The target is a Sporulation initiation factor Spo0A C-terminal domain-containing protein from Lachnospiraceae.

Target sequence: MREKNIYEKIAEKYNTTPEEVRREMQIAIDTGFDNPDPAVQEEWKKMTLKGERPTPEEVINYAVKKTKRKIKI

Starting antibody Fv, each chain numbered sequentially: VH: QVQLVESGGGVVQPGRSLRLSCAASGFIFYVSNMHWVRQAPGKGLEWVAVIFALLDLTYSVDSVKGRFTISRDNSKNTLFLQMNSLRAEDTAVYYCAKDTSQGGRSNAFDVWGQGTTVTVSS VL: QSVLTQPPSVSAAPGQKVTISCSGSSSNIGRYSVSWYQQLPGTAPKLLIYDNNQRPSGIPDRFSGSKSGTSTTLGITGLQTGDEADYYCGTYHSKLWDLVFGGGTKLTVL

In silico complex, binder last:
Amino acid sequence: MREKNIYEKIAEKYNTTPEEVRREMQIAIDTGFDNPDPAVQEEWKKMTLKGERPTPEEVINYAVKKTKRKIKI
Amino acid sequence: QVQLVESGGGVVQPGRSLRLSCAASGFIFYVSNMHWVRQAPGKGLEWVAVIFALLDLTYSVDSVKGRFTISRDNSKNTLFLQMNSLRAEDTAVYYCAKDTSQGGRSNAFDVWGQGTTVTVSS
Amino acid sequence: QSVLTQPPSVSAAPGQKVTISCSGSSSNIGRYSVSWYQQLPGTAPKLLIYDNNQRPSGIPDRFSGSKSGTSTTLGITGLQTGDEADYYCGTYHSKLWDLVFGGGTKLTVL
């Protein structure tokens, strides 16, 4: 068996699918990204985004780099 | 069973501190935006603060900025509200609430705890 | 005073219908999705309507939501004594950067 990715690990813990985990992550990210508060927006500006909106992969990568450790579940 | 359970309320004097806890179960806490909402006796609902998933960015209503800190511990599925410099007007039932993951964009609270009571009086 | 205005109370007999209004502005209801909450006496709020007119699972279709311009309305048909509660609208406010609620409406079923 290959090593499980973060979506698979969370999905196993919560008895759901990796696709559902990713979908819920995107919803939470979109809500935070749409908050107009300047301090919240300054944090989003520190991220390198390929498109107009952050993806779960981009946010996870940024969070790992910011903390210099793996994300706990 | 999706559930939120608040604790840590009590009676305190003005200027003192309290820390509220909210234990979460039955949903993916790590990916959920979490909120505190309060209700003063005989009054309506007042939103207090949010902590956004993943990055733990926070935002709060102006009346509590600098005094209240929302935080979370994802390994324990627990949300916190540290309340410092408490004032009489902070007297309320405090609810934790989960932002909905239904639909495409959330601005609604689909799970609420039972509330914990904070009374600030001399 | 709440930035979202609701009537303080409404009443009707069992089996009838009522509407509860919530008036805001272009900075809130006119711009953002609206939610509605029911708070039964002595209990926590419960989500009735999200995204203007969507019902969560378990909410019967006699509860409905609508939005027009800067106003939103909760509709309740087939009133039951168990519907006696406080009802709140909620939405974002772009200028305050806060999530805001209406002042609440007490529904009496008599």

All structures and binding effects are model predictions, and experiments might show otherwise.

## Mutant 1: VH Y30M

In the starting design, the first reference, Y30 of CDR-H1 rests against target I10, M25 and I71. With methionine here, predicted affinity rises sharply, and this mutant becomes the reference. VH M30 contacts target I10, Y14 and I73, while VH I28 gains target E24 and VL Y92 loses its hydrogen bond to target N35. A flexible nonpolar chain probably fits this hydrophobic patch better than a rigid ring.

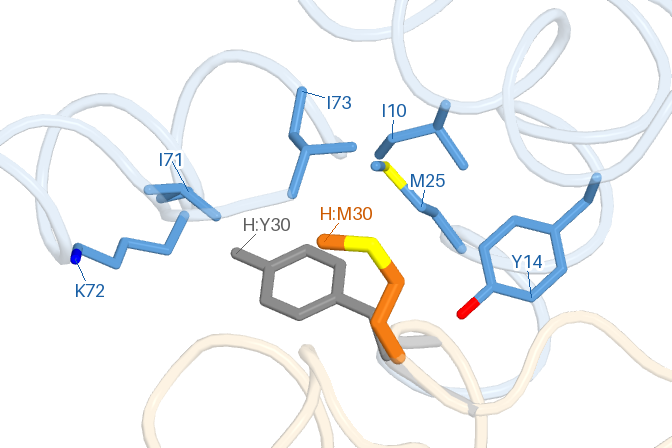
VH Y30M near target I10, Y14, M25, I71 and I73, with the old side chain gray, the new one orange and target residues blue. Here and below, any dashes link polar atoms that lie close in one sampled model; the text goes by what most predictions agree on, which may be fewer bonds.

## Mutant 2: VH I28W/VL H93F

VH I28 sits against target Y14, V21 and E24, whereas VL H93 only grazes target P36. Predicted binding is much weaker, and the reference stands. The mutant cannot be placed reliably on the target. Tryptophan may crowd the isoleucine site, but this pair does not separate the two mutations.

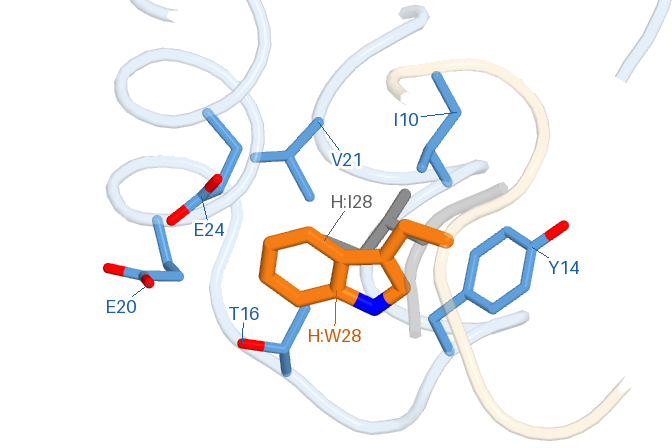
VH I28W with target Y14, T16, V21 and E24.

## Mutant 3: VH F29I/G104Y

VH F29 brushes target Y14, and G104 in CDR-H3 has no persistent contact. The mutant ranks far lower and is dropped. Its binding mode is uncertain, so contacts offer no explanation. Either original residue might help to shape its loop.

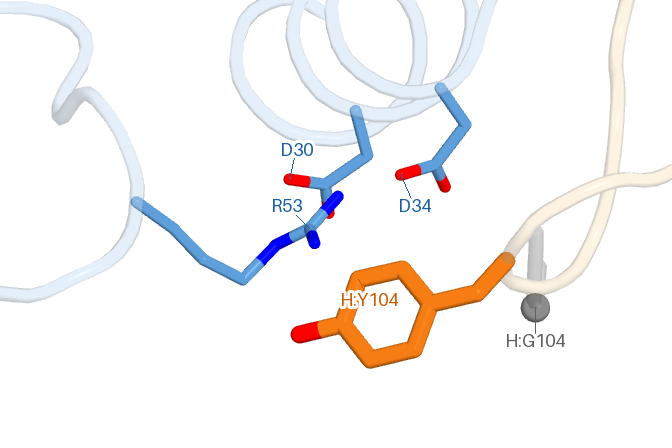
VH G104Y, overlaid on the reference pose, with target D30, D34 and R53.

## Mutant 4: VH I28R/F52N

VH I28 contacts target Y14, V21 and E24, and F52 in CDR-H2 covers target G32, N35 and V40. The modelled interaction gets much weaker, leaving the reference unchanged. No dependable complex emerges. Replacing hydrophobic side chains with a charged and a polar one plausibly costs packing at either site or both.

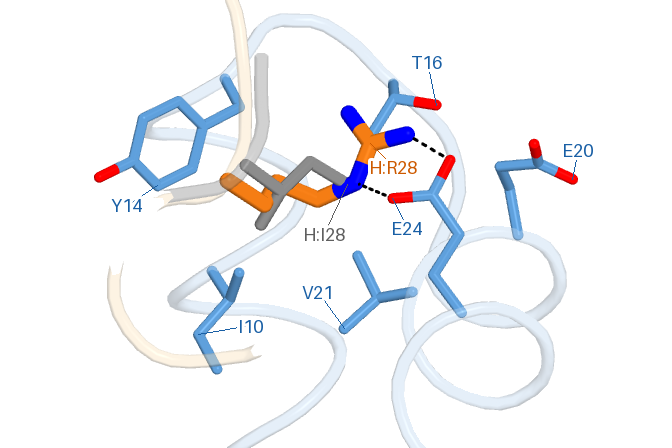
VH I28R beside target Y14, E20, V21 and E24.

## Mutant 5: VH I28T/L54A

These mutations shorten VH I28, next to target Y14, V21 and E24, and VH L54, which meets target M25, I29 and V59. Predicted affinity falls steeply, and neither is kept. VH T28 hydrogen-bonds to target E24 but loses V21, and the VH M30 backbone bonds to target Y14. VH A54 trades its former partners for target W44, while VH L55 loses target W44 and M47. The added hydrogen bonds apparently do not repay the lost hydrophobic contact.

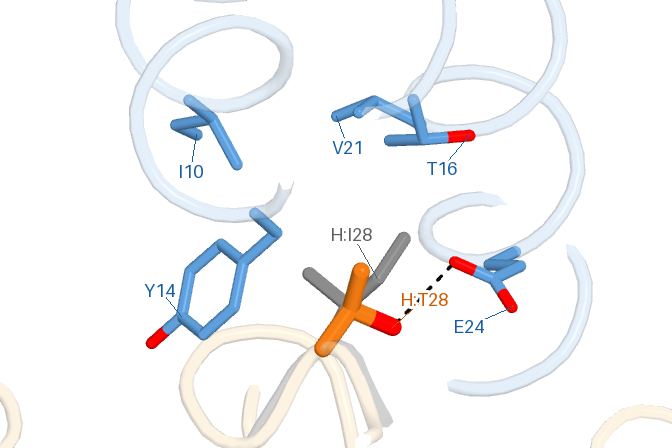
VH I28T with target Y14, V21 and E24.

## Mutant 6: VH S101R

S101 in CDR-H3 makes only marginal contact with target R23, E24 and I27. The arginine mutant ranks lower, so serine stays. VH R101 contacts target D30 and T31, hydrogen-bonds to the D30 backbone and forms a salt bridge with D34. It also takes the place of VH R105 near the positively charged target R53. Repulsion and the cost of desolvating arginine may outweigh the new bonds.

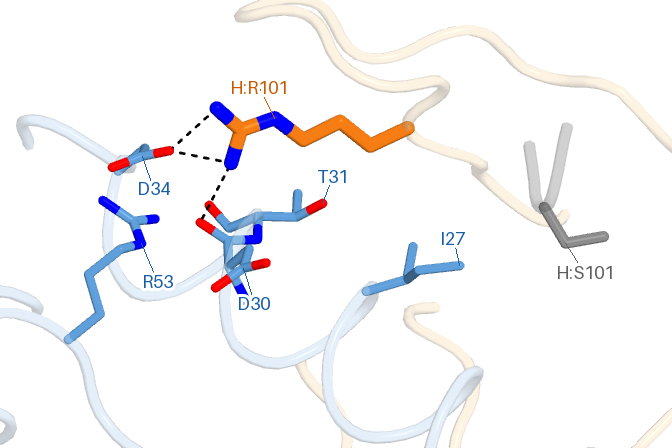
VH S101R with target D30, T31, D34 and R53, the reference binder overlaid on the mutant pose.

## Mutant 7: VH F27H/VL Y92A

VH F27 lightly touches target Y14, as VL Y92 does target T31 and N35. Predicted binding is weaker, and the reference is retained. VH H27 remains at the edge of target Y14, VL A92 makes no lasting contact, and VH L55 loses target M47. Reduced peripheral packing could be responsible, though neither mutation is isolated.

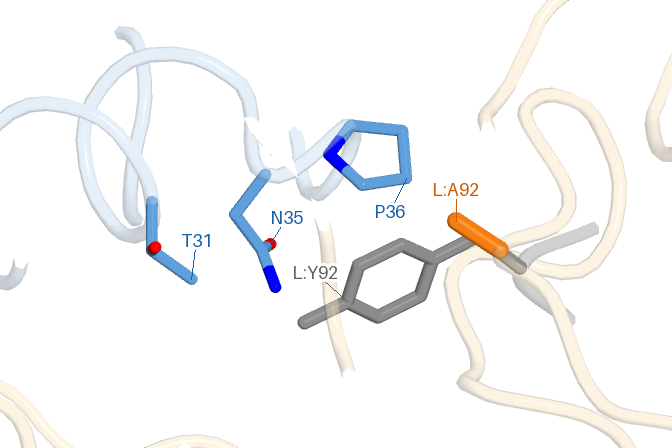
VL Y92A near target T31, N35 and P36.

## Mutant 8: VL W97S/D98S

In CDR-L3, W97 lies along target P36, D37 and P38, while D98 has no stable partner on the target. Predicted affinity is higher, and both serines enter the reference. VL S97 only skims target D37 and P38, and VL S98 still has no regular contact, so contacts do not explain the gain. Removing bulk, or a negative charge in the vicinity of target D37, may help.

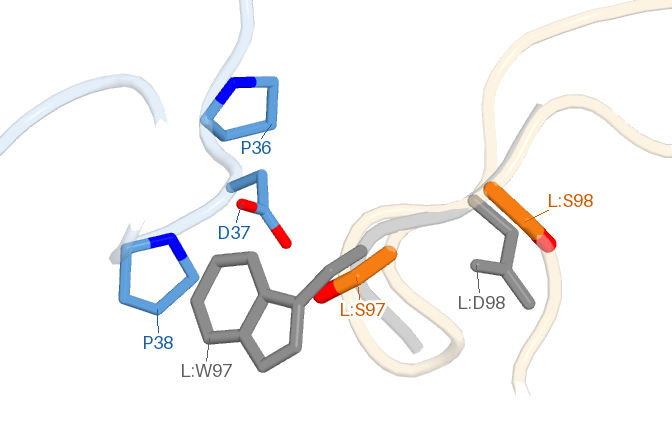
VL W97S/D98S with target P36, D37 and P38.

## Mutant 9: VH I28W

In the current reference, VH I28 is surrounded by target Y14, T16, V21 and E24. With tryptophan, the modelled interaction gets far weaker, and isoleucine is kept. No reliable binding mode is found, probably because the indole is too large for the site. This mutation alone could therefore account for the result of mutant 2.

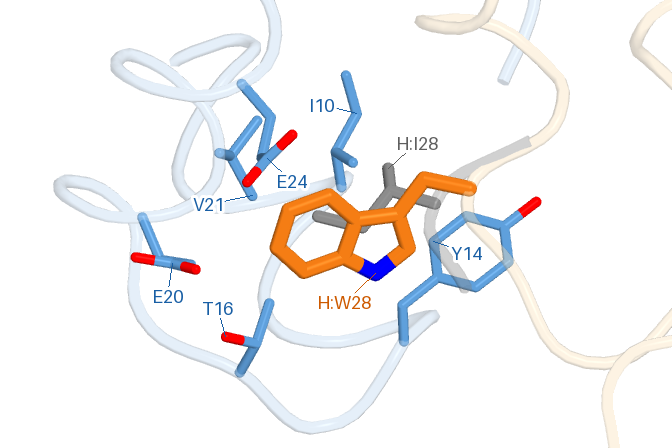
VH I28W among target Y14, T16, V21 and E24.

## Mutant 10: VH I28W/M30W

Tryptophans replace VH I28, which contacts target Y14, T16, V21 and E24, and VH M30, which contacts target I10, Y14 and I73. This mutant ranks much lower and is set aside. Its placement is again uncertain. The second tryptophan does not rescue the first, and its own effect cannot be determined.

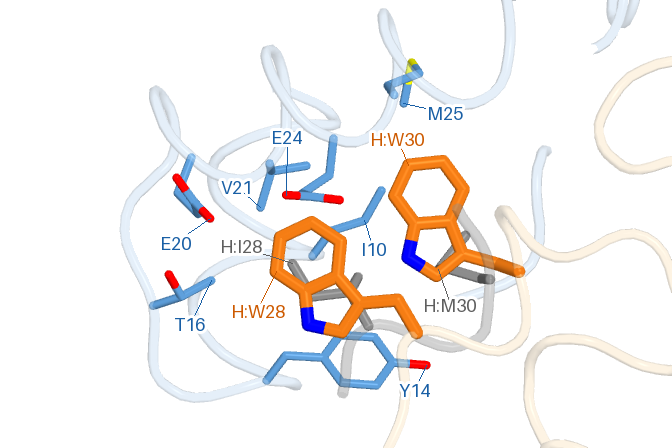
VH I28W/M30W with target I10, Y14, V21, E24 and M25.

## Mutant 11: VH I28P/F29K

VH I28 engages target Y14, T16, V21 and E24, while VH F29 just reaches that tyrosine. Predicted affinity is far lower, and the reference holds. VH P28 meets target I10 and Y14, and VH K29 finds no steady partner. VH M30 leaves target I10, Y14 and I73 for I71, although VH R105 gains a salt bridge to target D34. Proline's backbone constraint or the loss of the phenyl ring may reshape CDR-H1.

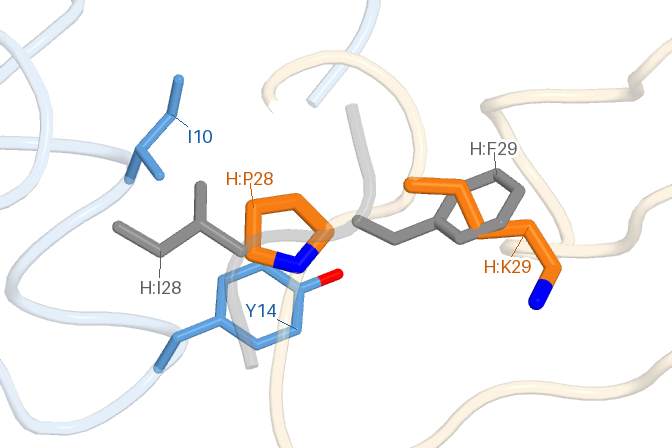
VH I28P/F29K with target I10 and Y14, the reference binder overlaid on the mutant pose.

## Mutant 12: VH N33S

N33 in CDR-H1 rests on target A28 and hydrogen-bonds to its backbone. Serine makes predicted binding much weaker and is not adopted. The mutant has no well-defined position on the target. Serine is probably too short to preserve the bond, which suggests that the asparagine is an anchor.

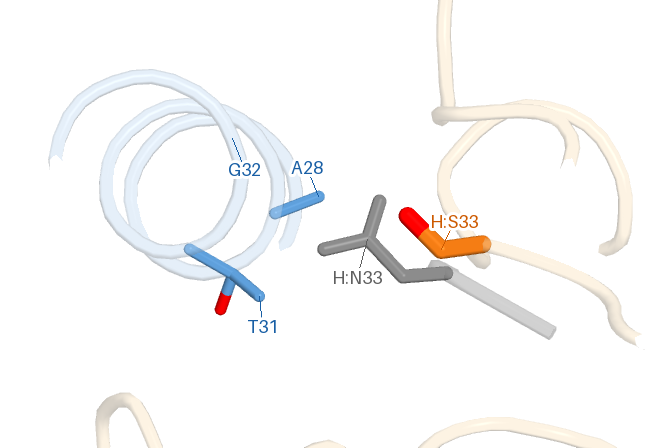
VH N33S beside target A28, T31 and G32.

## Mutant 13: VH F52L/VL Y92L

VH F52 lies over target G32, N35 and V40, and VL Y92 now contacts target P36. Predicted affinity rises, making this mutant the reference. VH L52 retains only target G32, and VL L92 keeps target P36. Elsewhere, VH L57 reaches target V40, VL S97 settles against target D37, and VH R105 forms a salt bridge with target D34. The smaller, still hydrophobic leucines may let neighbors seat more closely, but neither can be credited alone.

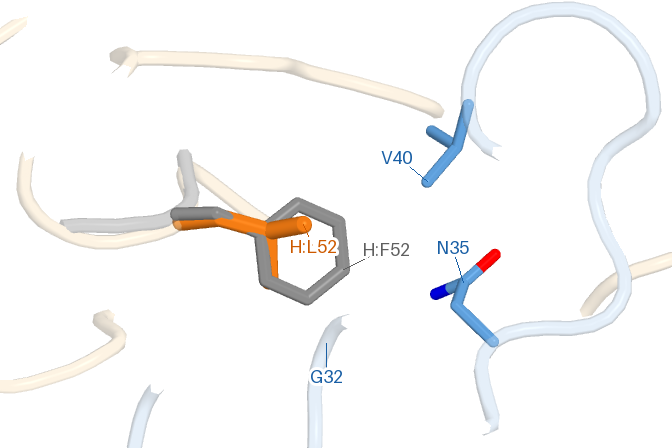
VH F52L with target G32, N35 and V40.

## Mutant 14: VH I28T/L55G

VH I28 contacts target Y14, V21 and E24, and VH L55 leans on the target helix at V59, Y62 and A63. Predicted affinity falls sharply, and the pair is discarded. VH T28 again loses target V21 and hydrogen-bonds to E24. VH G55 disengages, and VH L54 loses target I29 and V59. New contacts join VH D56 to target K66 by a salt bridge, the VH M30 backbone to target Y14, and VH V31 to target I10. As in mutant 5, mostly polar gains seem unable to replace nonpolar packing.

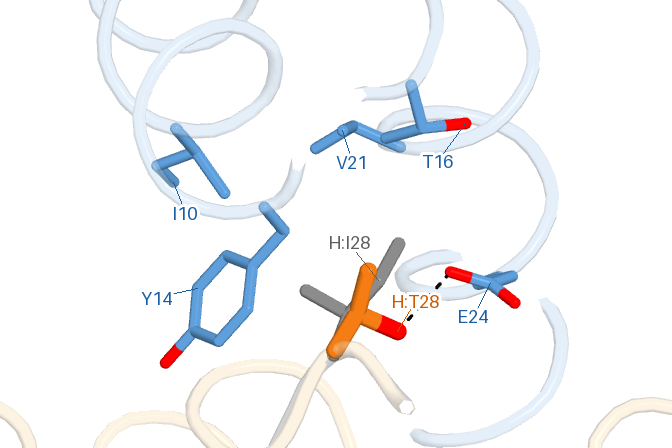
VH I28T near target I10, Y14, V21 and E24.

## Mutant 15: VL S97A

VL S97 lies against target D37. With alanine, predicted affinity is essentially unchanged, and the reference keeps serine. VL A97 contacts target P36 and D37, suggesting that the hydroxyl is dispensable.

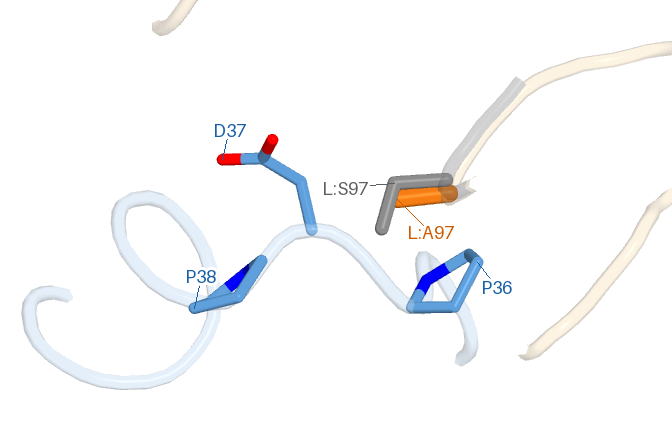
VL S97A with target P36, D37 and P38.

## Final design and target preferences

Mutant 13 is the best overall and ranks far higher than the start. It carries VH Y30M/F52L and VL Y92L/W97S/D98S.

Final sequence: VH: QVQLVESGGGVVQPGRSLRLSCAASGFIFMVSNMHWVRQAPGKGLEWVAVILALLDLTYSVDSVKGRFTISRDNSKNTLFLQMNSLRAEDTAVYYCAKDTSQGGRSNAFDVWGQGTTVTVSS VL: QSVLTQPPSVSAAPGQKVTISCSGSSSNIGRYSVSWYQQLPGTAPKLLIYDNNQRPSGIPDRFSGSKSGTSTTLGITGLQTGDEADYYCGTLHSKLSSLVFGGGTKLTVL

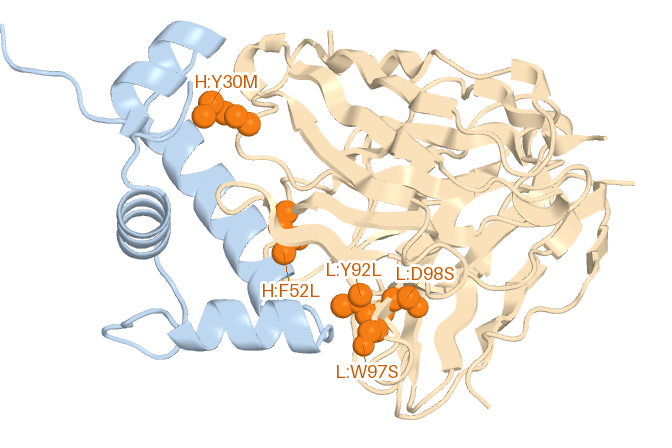
The final complex, with the target pale blue, the binder pale orange and side chains that differ from the start as orange spheres.

The predictions favor medium-sized nonpolar side chains against the target's helices. In CDR-H1, these are I28 against target Y14, V21 and E24, and M30 against target I10, Y14 and I73, supported by the hydrogen bond from VH N33 to the target A28 backbone. In CDR-H2, L54 and L55 cover target M25, I29, V59, Y62 and A63, although each is shortened only alongside VH I28T. Leucines at VH 52 and VL 92 are favored as a pair, as are serines at VL 97 and 98, with alanine about as good at 97. VH R105 supplies a salt bridge to target D34.

The predictions disfavor tryptophan at VH 28, tyrosine at VH 30, serine at VH 33 and arginine at VH 101. Less directly, the paired mutations argue against disturbing the shape of CDR-H1 or giving up hydrophobic packing for extra polar bonds.